Mutating a minibinder against an AMP-dependent synthetase/ligase domain

The target is an AMP-dependent synthetase/ligase domain-containing protein from Onchocercidae, possibly a single domain of it. Its site combines a largely hydrophobic helical surface with an exposed strand edge. The binder, 68 residues long, meets these with helices and a strand of its own.

Target sequence: MSTLVELFRKAANQAELKSKIVVCDGDTKWTLAELDTMSEKLAKHFVEKYGAKRGDCIGIYMNKCAFYALAYTAALKAGCAYLPLDVFYPQPLLIDIITEIKPVVICSTPDIANCISDLAPMYVFGSSLPNPSQSIKLPEIGPDDRAYIVYSSGTTGKPKGARSFLSLGAFF

Starting binder: MSERVKEVLEVAKEMAKSLGVKEVEIVIDFEKGKISPSPDSSEGSKKIFHFLYAMMTDEELIEIMKNQ

All structures and outcomes here come from a structure prediction model's assessment of the interface, with nothing measured in a laboratory. Each variant carries binder mutations and is compared with its parent, the best design so far.

1. Mutating M to R at position 15, A to F at 16 and D to E at 29 is predicted to weaken binding greatly. In the parent, first-helix M15 rests against target L4, L7 and F8, A16 grazes target L168, and strand residue D29 meets target K160. The variant cannot be placed reliably. A charge in a hydrophobic patch is a plausible cause, as is crowding by phenylalanine.

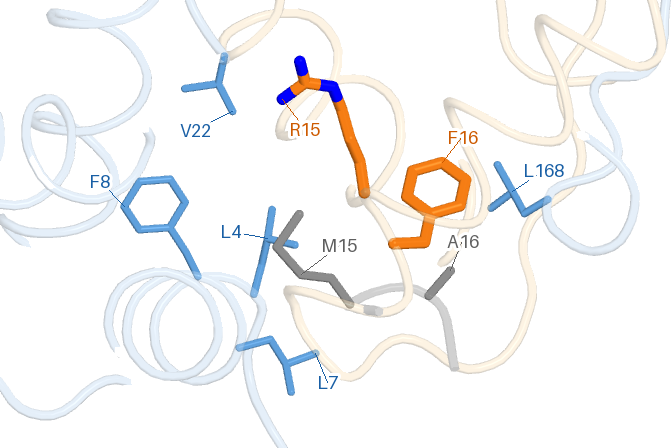
M to R at 15 and A to F at 16, overlaid on the parent's pose near target L4, L7, F8 and L168, with old side chains gray, new ones orange and target residues blue. In every panel, a dashed line is a polar contact in that particular model; the discussion ignores those that don't recur across predictions.

2. With I to V at position 48 and T to I at 57, the variant comes out behind. Second-helix residue 48 loses its marginal contact with target L4, while loop residue 57 still only brushes target K64. Binder M15 also loses target L4, and K47 loses target A147, suggesting an indirect effect on how the helices sit.

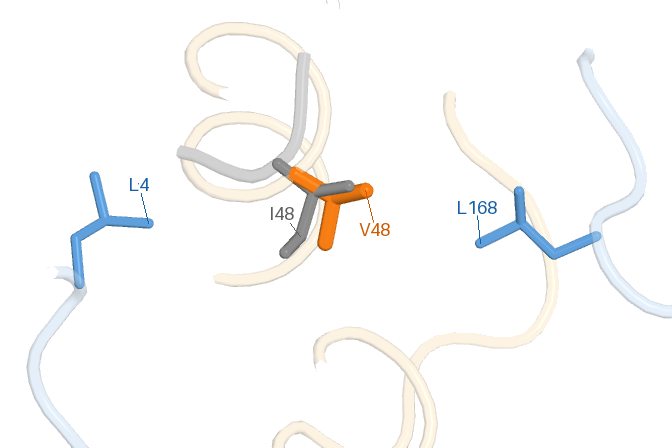
I to V at 48, near target L4 and L168.

3. Changing R to Q at position 4, M to L at 15 and M to F at 55 is predicted to strengthen binding. Q4 keeps the hydrogen bond to the target V22 backbone, and L15 retains target L4 and L7 but not F8. In the second helix, F55 adds target V22 and V23 to methionine's partners, L35, A69 and Y72. The ring may fill this hydrophobic pocket more fully, but no single mutation can be credited. This variant becomes the parent.

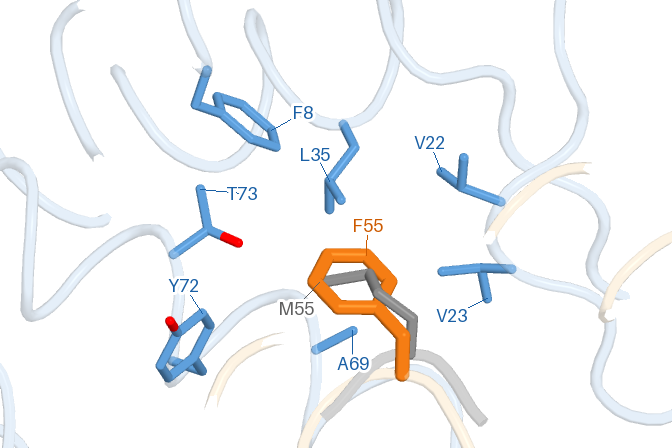
M to F at 55, among target V22, V23, L35, A69 and Y72.

4. The variant with E to N at position 7 and S to G at 18 comes out ahead in the prediction. Like glutamate, N7 lies against target K20 and hydrogen-bonds to the target I21 backbone, while G18 largely gives up contact with target L7. Binder E14 gains a hydrogen bond to target Q14, and L15 reaches target F8, so the first helix may settle differently. Both mutations are carried forward.

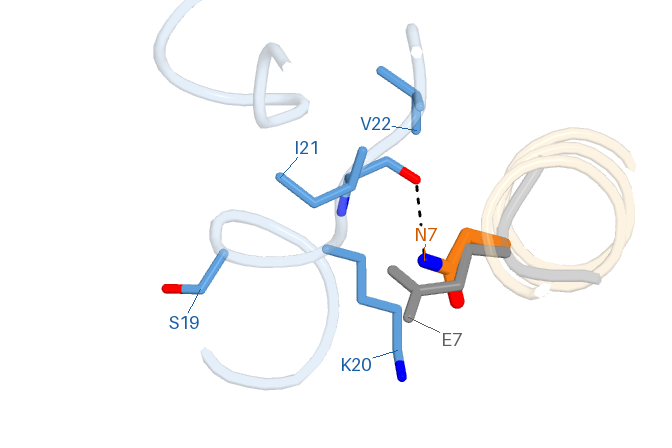
E to N at 7, beside target K20 and I21.

5. Mutating K to N at position 13 and I to H at 28 leaves predicted binding about the same. N13 keeps target L168 and adds F172. Strand residue 28 pairs with target A162 through its backbone, which probably explains why a very different side chain serves. The parent stays.

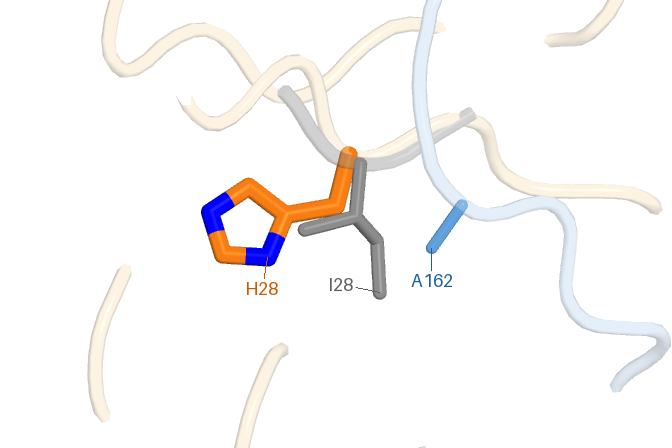
I to H at 28, opposite target A162.

6. With Q to R at position 4 and E to K at 23, the variant comes out level. Arginine makes the same contacts as glutamine along target V22, V23 and C24. Strand residue 23 loses its packing against target F165, so neither that contact nor glutamine at 4 appears essential.

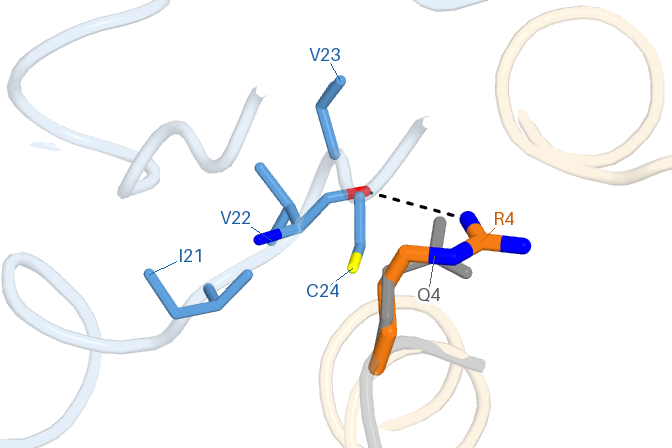
Q to R at 4, along target I21, V22, V23 and C24.

7. Changing F to M at position 55 and M to L at 65 makes little difference to the prediction. M55 keeps target V22, L35 and A69 but loses V23 and Y72. In the third helix, L65 keeps target S164 and L166 but loses F165. The pocket around binder position 55 apparently accepts either large hydrophobic residue, a caution against attributing variant 3 to the ring alone.

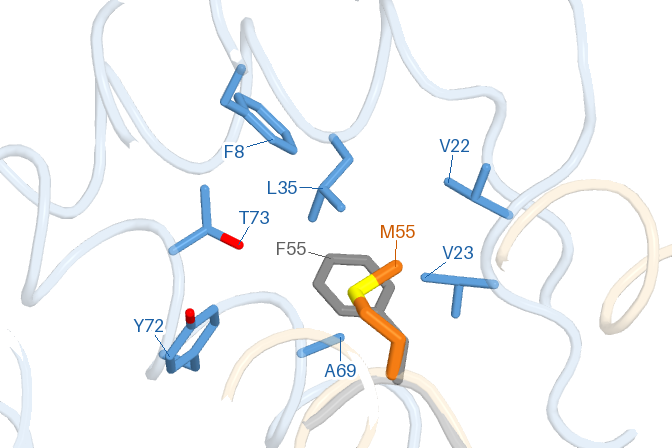
F to M at 55, among target V22, V23, L35, A69 and Y72.

8. A variant carrying E to H at position 10 and I to M at 28 is about as likely to bind as the parent, by the model. Residue 10 trades a salt bridge with target K20 for packing against target L17, so that charge pair seems replaceable. M28 preserves the backbone bond to target A162.

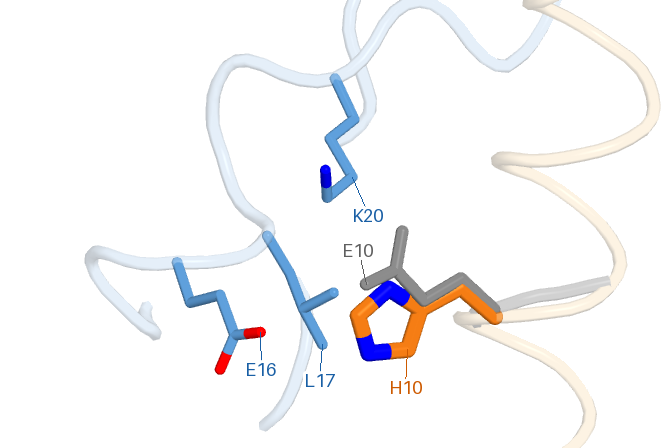
E to H at 10, near target E16, L17 and K20.

9. Predicted binding holds steady with V to I at position 27, I to H at 28 and L to I at 52. Residue 27 stays on target P159 and exchanges target G161 for R163. H28 again pairs with target A162, and residue 52 still only skims target L166. Conservative changes that preserve this strand pairing seem tolerated.

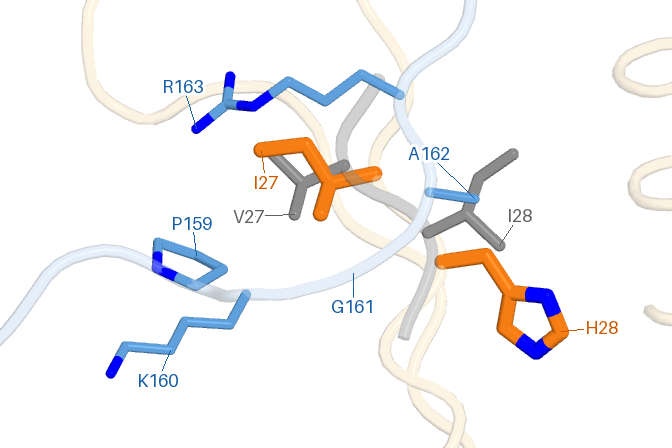
V to I at 27 and I to H at 28, along target P159 through R163.

10. Combining D to E at position 40, L to I at 52 and M to L at 65 gives roughly a tie with the parent. In a loop where aspartate has no lasting contact, the longer E40 forms a salt bridge with target R163. I52 remains peripheral, and L65 again loses target F165. An added salt bridge need not improve predicted binding, perhaps because water competes for the charges.

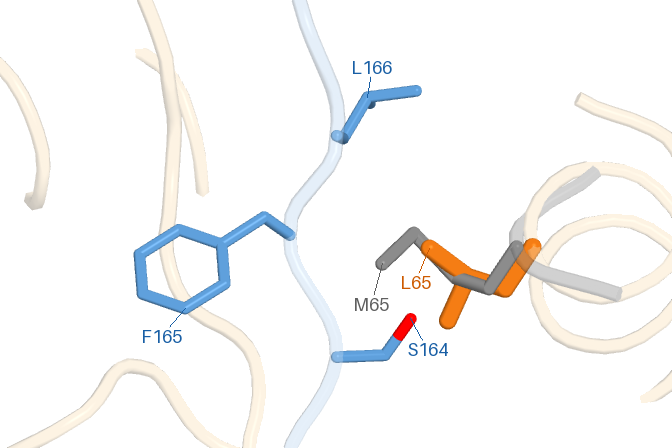
M to L at 65, beside target S164, F165 and L166.

11. Mutating G to V at position 18, K to R at 34 and H to R at 50 is predicted to weaken binding. V18 gains packing against target L7, and R34 keeps the salt bridge to target D86 while adding F88. In the second helix, R50 still touches target Y82 and Y148 but lacks histidine's hydrogen bond to Y82. That loss may matter, or valine may disturb the first helix, which loses contacts with target L4 and L32.

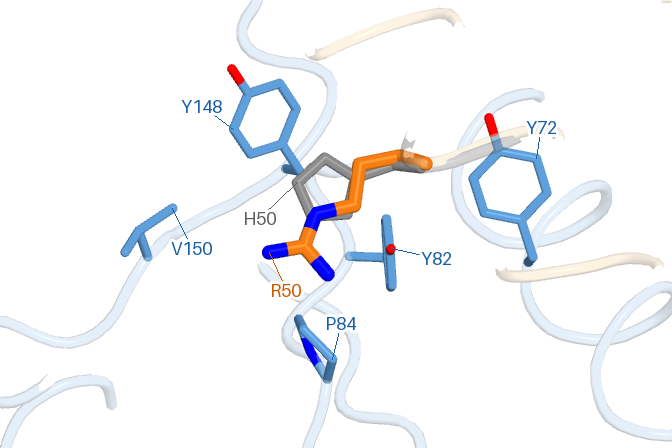
H to R at 50, near target Y72, Y82 and Y148.

12. With L to F at position 19 and E to D at 43, the prediction hardly moves. F19 adds target L4 to the existing contact with L7, and the shorter D43 still hydrogen-bonds to target Y148. Each mutation preserves its position's chemistry, which probably explains the tolerance.

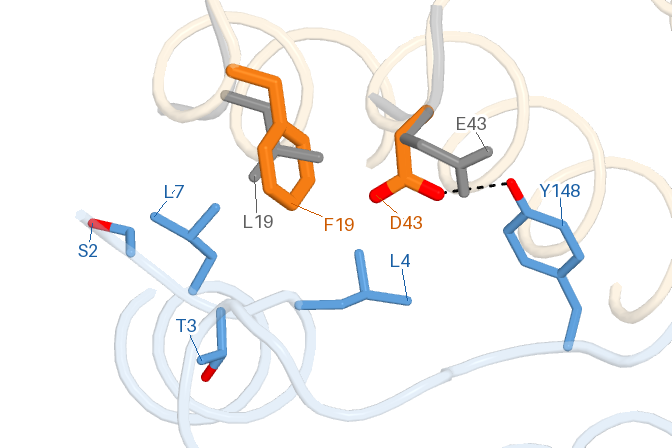
L to F at 19 and E to D at 43, with target L4, L7 and Y148.

13. Changing V to A at position 24, D to S at 29 and L to W at 61 makes binding less likely, by the model. In the parent, V24 pairs with the backbone of target L166 and leans on target L168; A24 holds neither. S29 loses target K160, while third-helix W61 presses against target L166. Alanine favors strands less than valine does and may loosen the pairing, although the bulky tryptophan could also displace it.

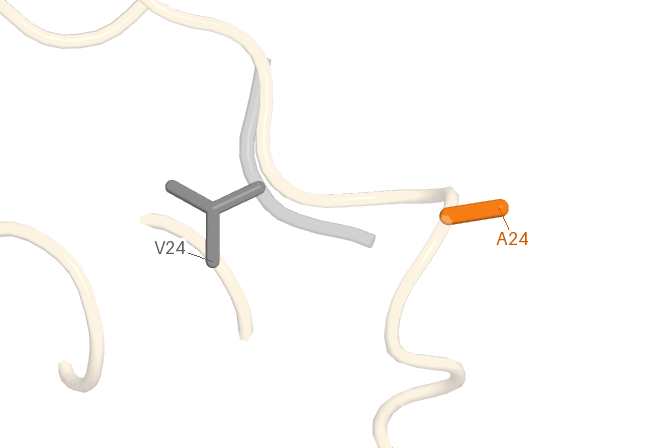
V to A at 24, with the parent overlaid on the variant's pose and no target residue near enough to draw.

14. The variant with V to Y at position 8, E to V at 25 and K to H at 47 comes out far behind. Y8 retains target V22, and H47 keeps target A147 while adding Y148. Strand residue 25, however, loses both its salt bridge to target R163 and its packing against target F165. This is a likely contributor, but binder Q4 also loses its bond to target V22, possibly through crowding by tyrosine.

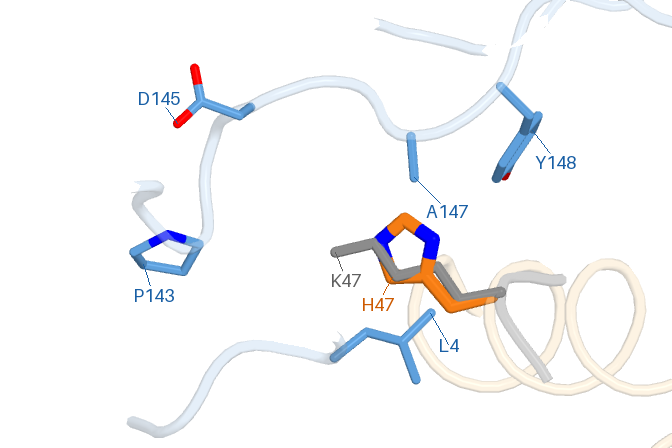
K to H at 47, near target D145, A147 and Y148.

15. Binding is predicted to weaken with N to E at position 7, E to L at 23 and K to M at 46. Residues 7 and 46 keep their partners, whereas L23 leaves target F165. The salt bridges from binder E10 to target K20 and from binder E25 to target R163 both disappear. Since variants 6 and 8 tolerate the losses at 23 and 10, the E25 bridge is the stronger suspect, though the losses may add up.

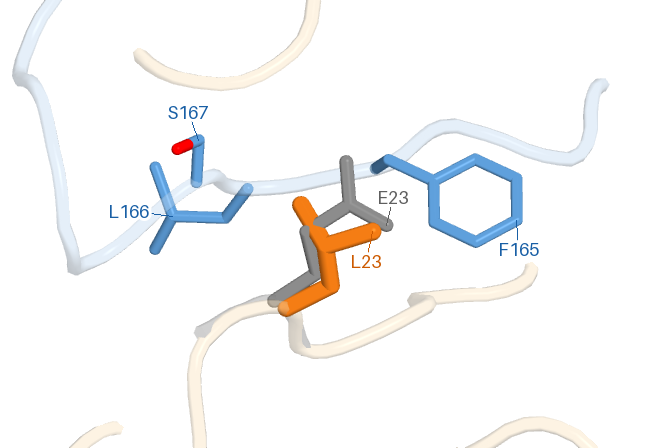
E to L at 23, near target F165, L166 and S167.

16. Mutating E to K at position 25, F to D at 55 and M to Y at 65 puts the variant behind in the prediction. The binder shifts: K25 loses target R163 and F165, D55 scarcely reaches the hydrophobic pocket, and Y65 moves along to target L168, G169 and A170. Repulsion between lysine and arginine and the cost of burying aspartate are both reasonable explanations.

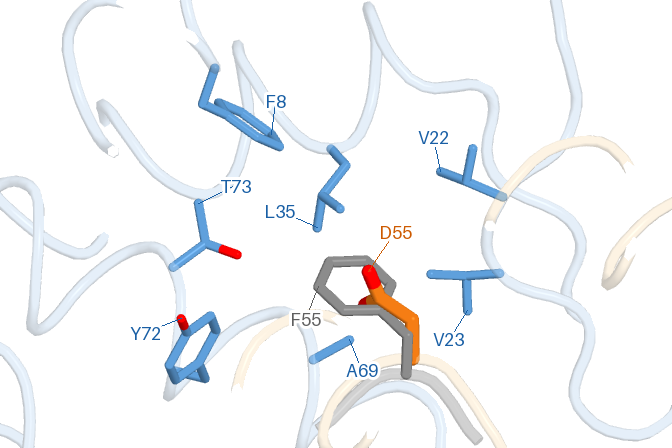
F to D at 55, with target V22, L35, A69 and Y72.

The best design overall is variant 4, which is predicted to bind more strongly than the start. It carries R to Q at position 4, E to N at 7, M to L at 15, S to G at 18 and M to F at 55.

Final binder: MSEQVKNVLEVAKELAKGLGVKEVEIVIDFEKGKISPSPDSSEGSKKIFHFLYAFMTDEELIEIMKNQ

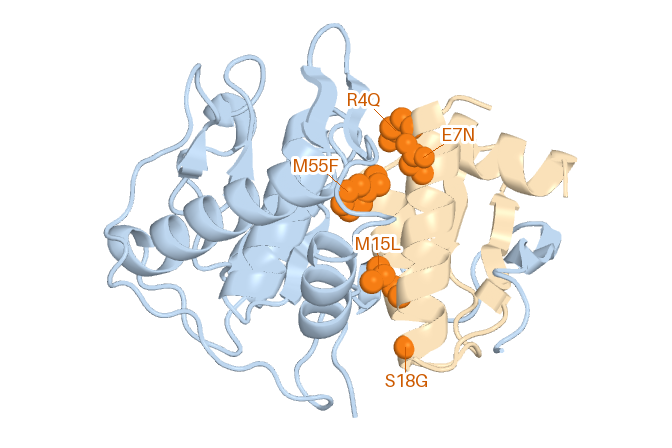
The final complex, with the target pale blue, the binder pale orange and side chains that differ from the start as orange spheres.

Against the target's helical surface, the predictions favor hydrophobic binder residues: leucine or methionine at 15 and leucine or phenylalanine at 19 for the patch around target L7, and phenylalanine or methionine at 55 for the pocket lined by target V22, L35 and A69. Around these they favor hydrogen-bonding side chains: glutamine or arginine at 4, an acid at 43, and probably histidine at 50. Asparagine at 7 and glycine at 18 are favored as a pair.

At the strand edge, they favor backbone pairing of binder positions 24, 26 and 28 with target L166, S164 and A162, probably helped by valine at 24 and by glutamate at 25 facing target R163. Binder positions 10 and 28 allow more variety. The changes to avoid, each inferred from variants with several mutations, are charges at 15 or 55, bulky rings at 8 or 16, loss of the acid at 25, and anything that loosens the strand pairing.